# Design review: a minibinder against a DUF739 family protein

Target, a DUF739 family protein: MVQDMEFNYAQLRGFIIEHFGNIRNFSKFLGIGTTAVYERLGNKVPFTQREIDKVANQAIDRPLTADEVSALFFTHKVRKTV

Starting binder, 65 residues: SIEEVAKEVFDKYGYLEGEELDEKIEEVLEKYMGKAALEHPEVFLELFKKVRKLVEKEIKKKKNQ

Computed backbone of the complex, before any changes:
Amino acid sequence: MVQDMEFNYAQLRGFIIEHFGNIRNFSKFLGIGTTAVYERLGNKVPFTQREIDKVANQAIDRPLTADEVSALFFTHKVRKTV
Amino acid sequence: SIEEVAKEVFDKYGYLEGEELDEKIEEVLEKYMGKAALEHPEVFLELFKKVRKLVEKEIKKKKNQ
């Protein structure tokens, strides 16, 4: 009955473009391969707590707020609305 | 097309192996896909595997000569 929820990473993808420019720069920042980032964005492998923490505290010149972290990493995919 | 990606990778980077070759495949494929790679990561992953198979096939042919 209950299925695991997948995450909507649209905001994270925008964040990556804005602050890193491309996936390669983001992957270098995280210390993982570019393919590994694509696997996470495609919901095949979850981001680890360490990876999320690194983005939250080191991606820009201030810590992200809890709301910002939630928006980037914990936005669930929604059912069709139309 | 994946054939164009594979040809470019083989022509420029066919001397590489392993992770170094994978990185170049990723670079060239991202160049061809543009924004679509970020918007459709599952498609990127699928195409990456196909390109890698094509490049490795060409490398194997050269070694068998």
């Amino acid at each position: 009955m209950v299925q695991d929820m997948e995450f909507n990473y649209a905001q994270l993808r925008g964040f990556i473009i804005e602050h890193f420019g491309n996936i390669r720069n983001f992957s270098k920042f995280l210390g993982i391969g570019t393919t590994a980032v694509y696997e996470r964005l495609g919901n095949k492998v979850p981001f680890t707590q360490r990876e999320i923490d690194k983005v939250a505290n080191q991606a820009i010149d201030r810590p992200l707020t809890a709301d910002e972290v939630s928006a980037l990493f914990f936005t669930h995919k929604v059912r069709k609305t139309v | 097309s994946i054939e164009e990606v594979a040809k470019e990778v083989f022509d420029k980077y066919g001397y590489l192996e392993g992770e170094e070759l994978d990185e170049k495949i990723e670079e060239v494929l991202e160049k061809y896909m543009g924004k679509a790679a970020l918007e459709h990561p599952e498609v990127f992953l699928e195409l990456f595997k196909k390109v890698r198979k094509l490049v490795e096939k060409e490398i194997k042919k050269k070694k068998n000569q």

The site is helical. Target Tyr38 meets binder helices 2, 3 and 4, with target Arg24, Thr34 and Thr35 beside helix 2 and target Arg13, Ile17 and Ile23 beside helix 3. All structures and binding effects here come from computation, not measurement. Each mutant carries substitutions in the parent, the best binder so far.

## Helices 2 and 3 and the target arginines

The first mutant changes glutamate 27 to arginine, glutamate 30 to aspartate, leucine 38 to alanine and glutamate 39 to leucine. Glu30 bonds with target Arg24 and Tyr38, while Leu38 rests on target Arg13, Ile17 and Ile23. The prediction is reduced binding. No reliable pose emerges, perhaps because the shorter side chains miss these partners.

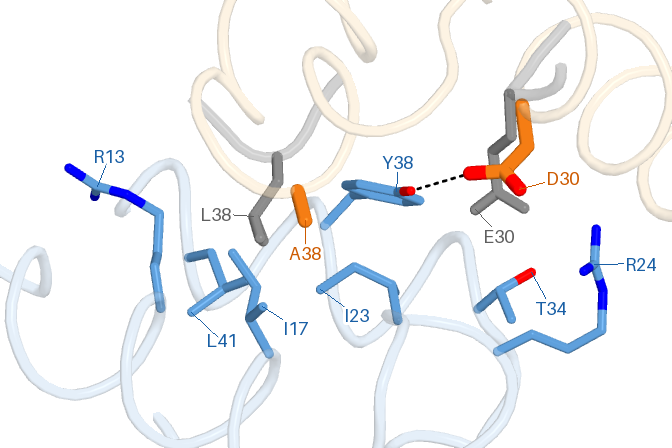
Leucine 38 to alanine and glutamate 30 to aspartate near target Ile17, Arg24 and Tyr38, with old side chains gray, new ones orange and target residues blue. Only one of the repeated predictions is pictured each time, with dashes for its possible hydrogen bonds; a bond that most other predictions lack is treated as absent in the text.

Glutamate 27 to glutamine, glutamate 30 to aspartate and phenylalanine 44 to isoleucine alter contacts with target Arg24 and Tyr38. They are predicted to be detrimental. The pose is uncertain, possibly because Tyr38 loses support from two helices.

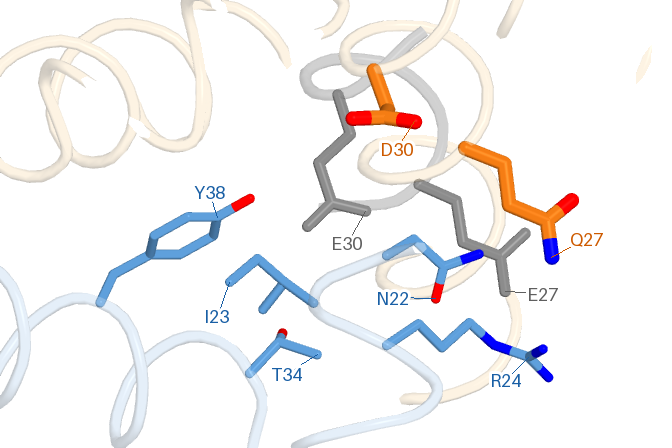
Glutamate 30 to aspartate and glutamate 27 to glutamine near target Arg24 and Tyr38.

Glutamate 27 to glutamine, glutamate 30 to leucine and glutamate 39 to aspartate replace acids facing target Arg24 and Arg13. The target is expected to find this a looser partner. Docking is unresolved; leucine's inability to make Glu30's polar bonds may contribute.

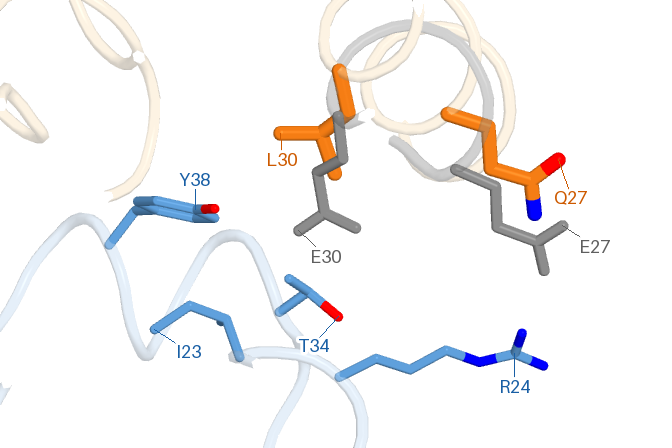
Glutamate 30 to leucine and glutamate 27 to glutamine near target Arg24 and Tyr38.

Glutamate 26 to lysine, glutamate 30 to leucine, phenylalanine 44 to leucine and leucine 45 to glutamate come together. Glu26 hydrogen-bonds to target Thr35, and the others touch target Tyr38. Modelled binding is worse than the parent's, with no dependable pose. Polar bonds and packing may both suffer.

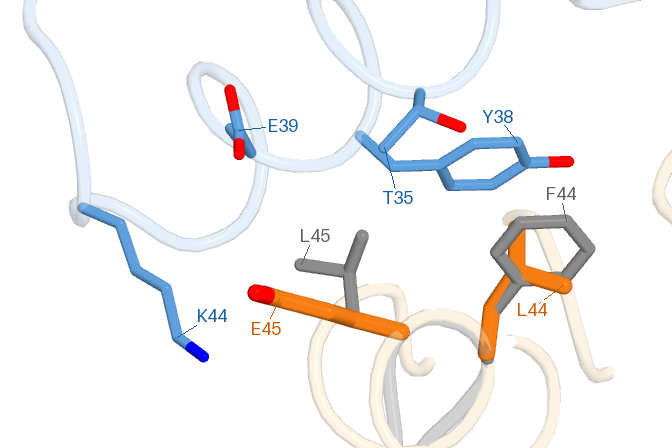
Leucine 45 to glutamate and phenylalanine 44 to leucine, overlaid on the parent's pose near target Tyr38.

Leucine 38 to alanine trims the contact with target Arg13, Ile17 and Ile23, while glutamate 39 to threonine replaces a residue grazing that arginine. The computed result is weaker binding. No pose is secure, but lost hydrophobic contact is a plausible cause.

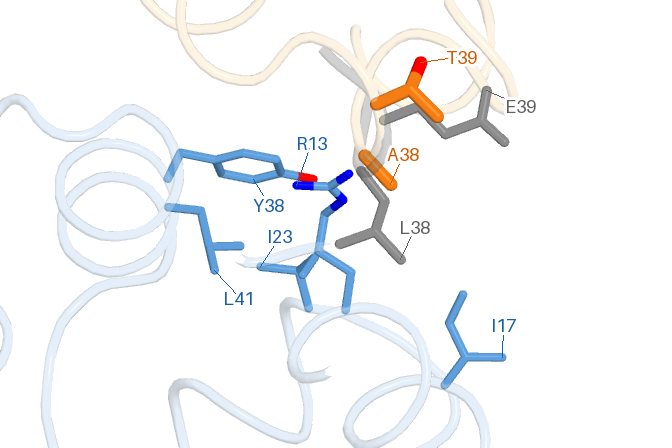
Leucine 38 to alanine and glutamate 39 to threonine near target Arg13, Ile17 and Ile23.

## Around target Tyr38

Alanine 37 to proline and proline 41 to phenylalanine change two neighbours of target Tyr38; Pro41 also touches target Leu41 and Gly42. The pair is predicted to harm binding. Placement is uncertain, and moving a proline may distort the turn between helices.

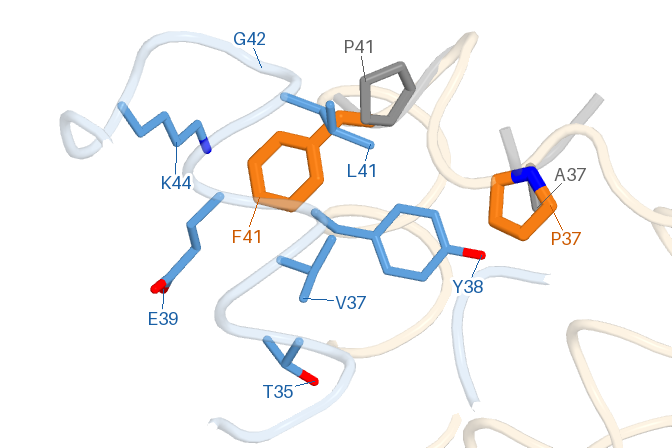
Proline 41 to phenylalanine and alanine 37 to proline, overlaid on the parent's pose near target Tyr38 and Gly42.

Proline 41 to histidine, phenylalanine 44 to methionine and phenylalanine 48 to tyrosine alter packing against target Tyr38 and a faint contact with target Thr35. A looser partner is expected. No convincing pose forms; histidine may fit proline's space poorly.

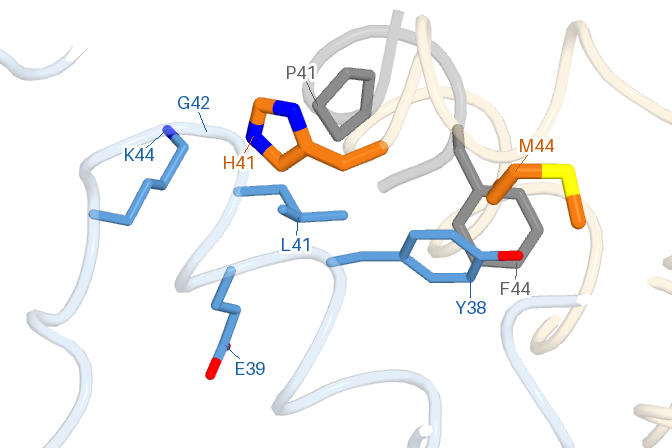
Proline 41 to histidine and phenylalanine 44 to methionine near target Tyr38 and Leu41.

Glutamate 26 to leucine, alanine 37 to serine and phenylalanine 48 to histidine affect contacts with target Thr34, Thr35 and Tyr38. Modelled binding about matches that of the parent, which is retained. Leu26 packs against all three, and Ser37 hydrogen-bonds to Tyr38. Binder Leu38 gains a backbone bond to target Arg13, while binder Pro41 leaves Tyr38. The gains may offset this and Glu26's lost hydrogen bonds.

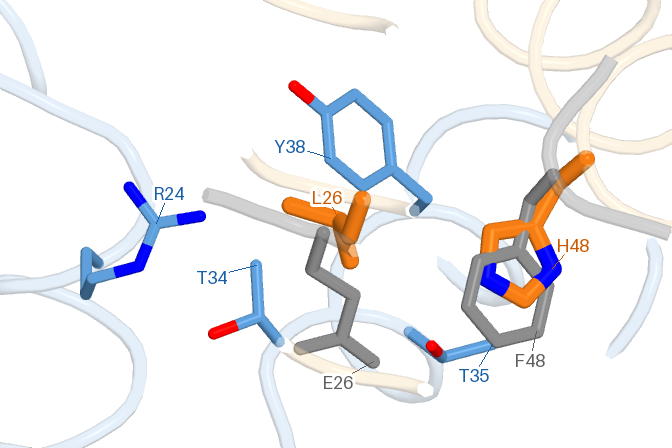
Glutamate 26 to leucine and phenylalanine 48 to histidine near target Thr34 and Thr35.

Glutamate 30 to glutamine, alanine 37 to leucine and proline 41 to tryptophan all replace residues touching target Tyr38. The prediction is reduced binding. The pose is unresolved, and crowding by larger side chains is plausible.

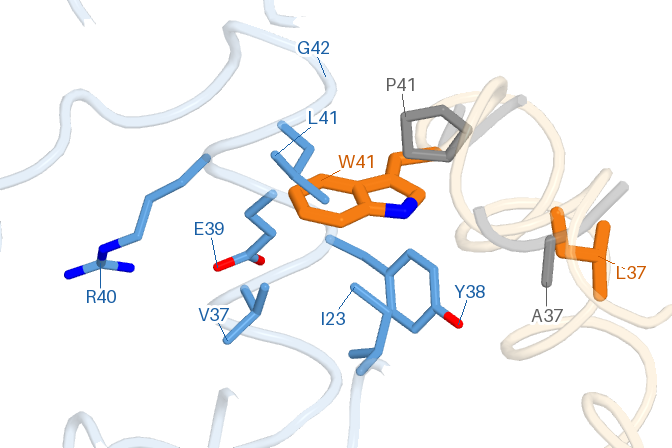
Proline 41 to tryptophan and alanine 37 to leucine, overlaid on the parent's pose near target Tyr38.

Glutamate 27 to glutamine, glutamate 30 to valine, phenylalanine 44 to arginine and leucine 45 to asparagine rework the surface facing target Arg24 and Tyr38. The set is computed to be detrimental, leaving no reliable pose. Polar replacements on helix 4 may cover the tyrosine ring poorly.

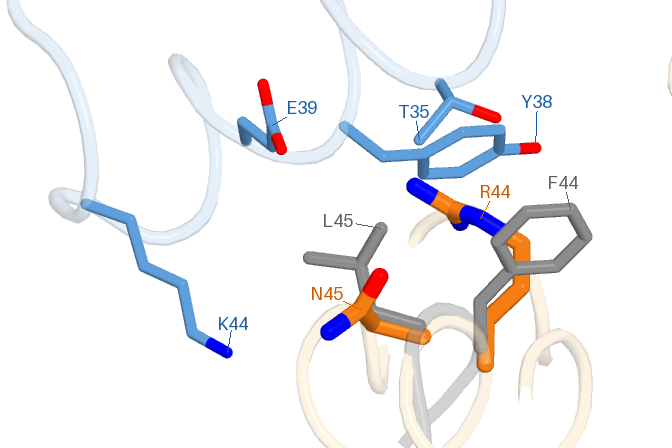
Leucine 45 to asparagine and phenylalanine 44 to arginine, overlaid on the parent's pose near target Tyr38.

## Helix 4 and the preceding turn

Isoleucine 2 to valine accompanies leucine 45 to valine. Ile2 has no steady target contact, whereas Leu45 touches target Tyr38, Glu39 and Lys44. The target is expected to find this a far tighter partner, and it becomes the parent. Val45 keeps the first two contacts, binder Phe48 settles against target Thr35, and binder Leu38 gains a backbone bond to target Arg13. The smaller residue may let helix 4 seat better, though neither substitution is tested alone.

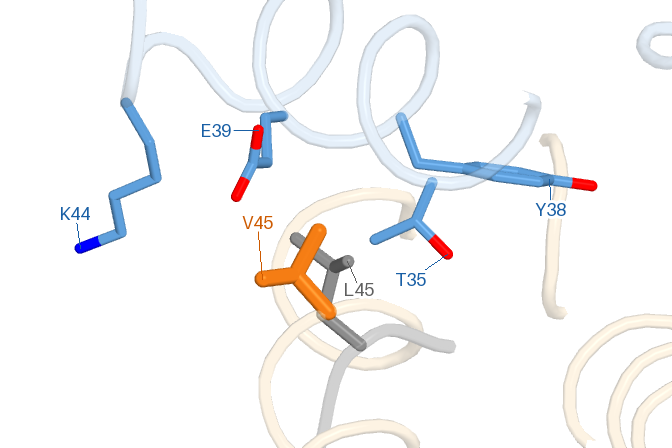
Leucine 45 to valine near target Tyr38, Glu39 and Lys44.

Alanine 37, leucine 38 and proline 41 each change to valine, with glutamate 42 to serine. The originals cover target Tyr38 and the Ile17 patch, and Glu42 grazes target Gly42. Modelled binding is far worse. No pose is secure; branched valines may strain this turn.

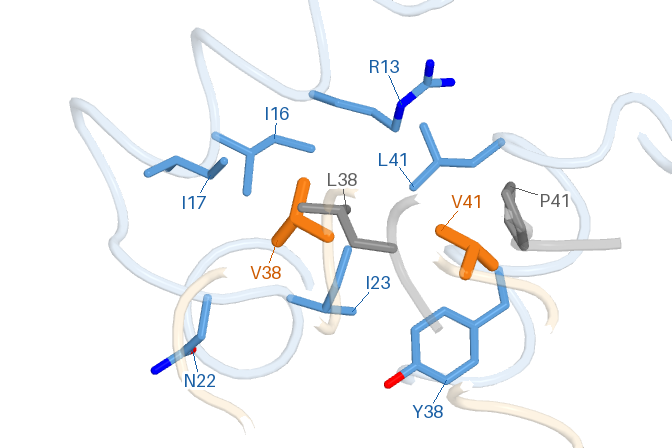
Leucine 38 to valine and proline 41 to valine near target Ile17 and Tyr38.

Glutamate 30 to histidine and alanine 37 to serine change two contacts with target Tyr38. The prediction is greatly reduced binding, with uncertain docking. Ser37 appeared earlier in a neutral mutant, so losing Glu30's hydrogen bond is the likelier cause.

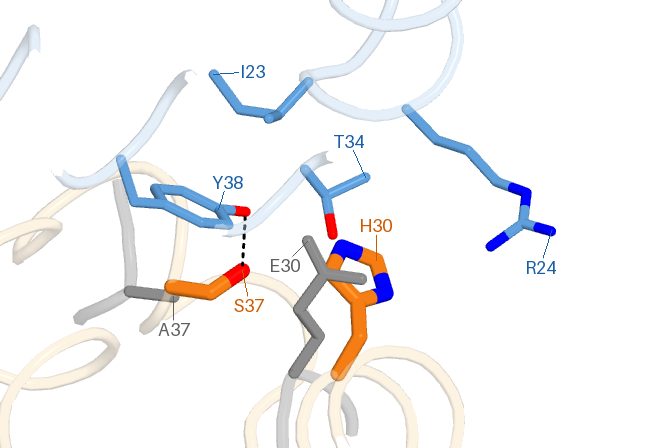
Glutamate 30 to histidine and alanine 37 to serine near target Tyr38.

Leucine 38 to glutamate, glutamate 42 to tyrosine and valine 45 to methionine alter residues facing target Ile17, Gly42 and Tyr38, respectively. They are predicted to be strongly detrimental. No dependable pose remains, perhaps because burying a charge against isoleucines is costly.

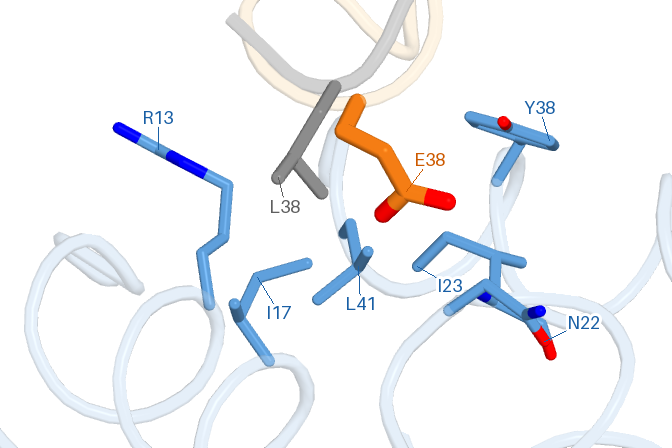
Leucine 38 to glutamate, overlaid on the parent's pose near target Ile17 and Ile23.

## The scaffold and the contact face

Phenylalanine 10 to valine, aspartate 11 to glutamate and aspartate 22 to valine involve no steady target contacts. A tighter partner is expected, and all three carry forward. The new residues also stay off the target, and binder Leu38 loses its backbone bond, so the contacts do not explain the gain.

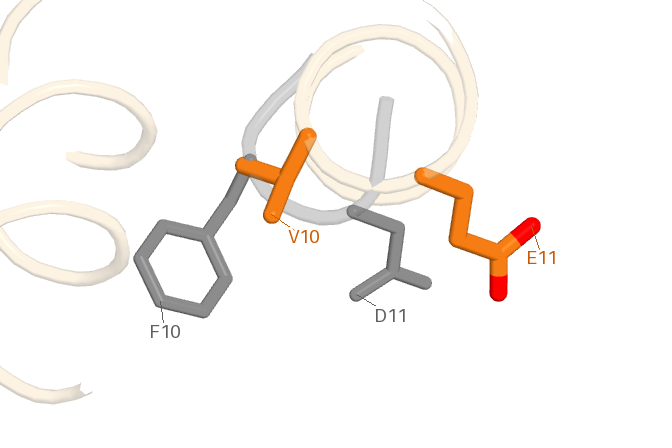
Phenylalanine 10 to valine and aspartate 11 to glutamate, with no target residue close enough to draw.

Leucine 38 to aspartate, valine 45 to leucine and lysine 57 to glutamate change contacts with target Ile17 and Tyr38, plus a position off the interface. Modelled binding is far worse, and placement is unresolved. A charge at the hydrophobic patch and restored bulk at 45 may both contribute.

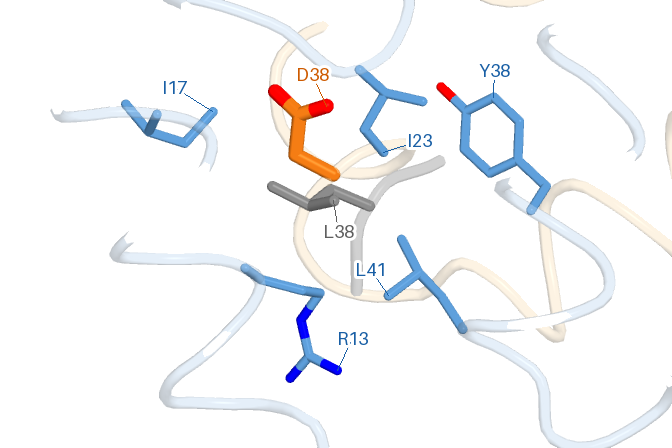
Leucine 38 to aspartate near target Arg13, Ile17 and Ile23.

Alanine 37 to proline, proline 41 to tyrosine, phenylalanine 44 to tyrosine and phenylalanine 48 to lysine replace packing around target Tyr38 and Thr35. The computed result is much weaker binding. No reliable pose emerges, possibly reflecting a distorted turn and a more polar face.

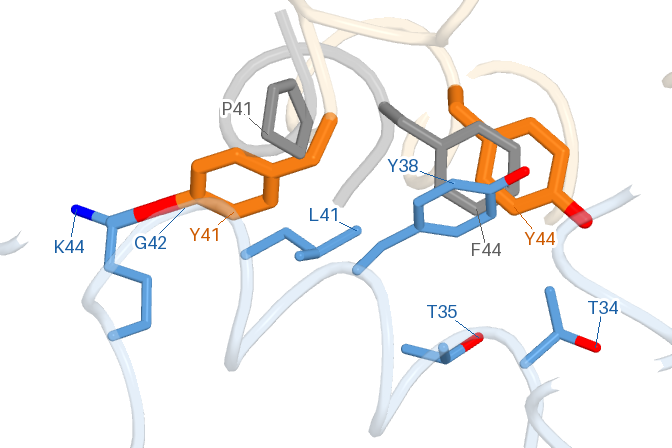
Proline 41 to tyrosine and phenylalanine 44 to tyrosine near target Thr35 and Tyr38.

Glutamate 23 to isoleucine and glutamate 27 to aspartate join tyrosine 32 to serine and leucine 47 to asparagine. Glu23 grazes target Arg24, Glu27 packs and forms a salt bridge with it, and the others lack steady contacts. The set is predicted to be beneficial and is kept. Binder Ile23 lies against Arg24 and makes a backbone hydrogen bond to it, Asp27 retains the bridge, and Leu38 regains its bond to target Arg13. Better enclosure of Arg24 may explain the gain, though no substitution is isolated.

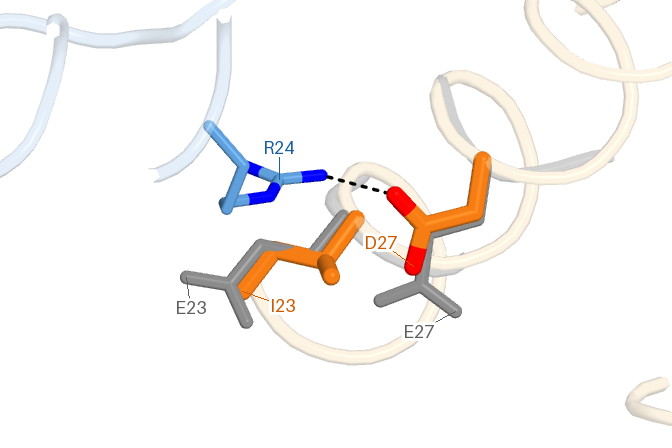
Glutamate 23 to isoleucine and glutamate 27 to aspartate beside target Arg24.

## The whole interface

This last mutant is the best overall, with a confidently modelled interface and far better predicted binding than the start.

Final binder: SVEEVAKEVVEKYGYLEGEELVIKIEDVLEKSMGKAALEHPEVFVENFKKVRKLVEKEIKKKKNQ

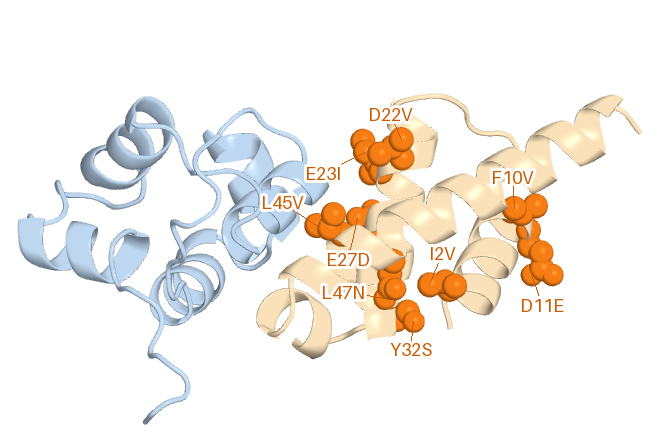
The final complex, with the target pale blue, the binder pale orange and side chains that differ from the start as orange spheres.

The predictions favor surrounding target Tyr38 with a hydrogen-bonding glutamate at binder position 30, a small residue at 37, proline at 41, phenylalanine at 44 and compact valine at 45. They favor leucine at 38 for the target's isoleucine patch, and isoleucine at 23 with acids at 26 and 27 around target Arg24. Binder Glu26 and Phe48 meet target Thr35, though both appear replaceable.

Mutants that replace Glu30, shorten or charge position 38, enlarge position 41 or replace Phe44 are all predicted to bind worse. These substitutions always come in combinations, so their individual costs are uncertain, but they are the ones to avoid.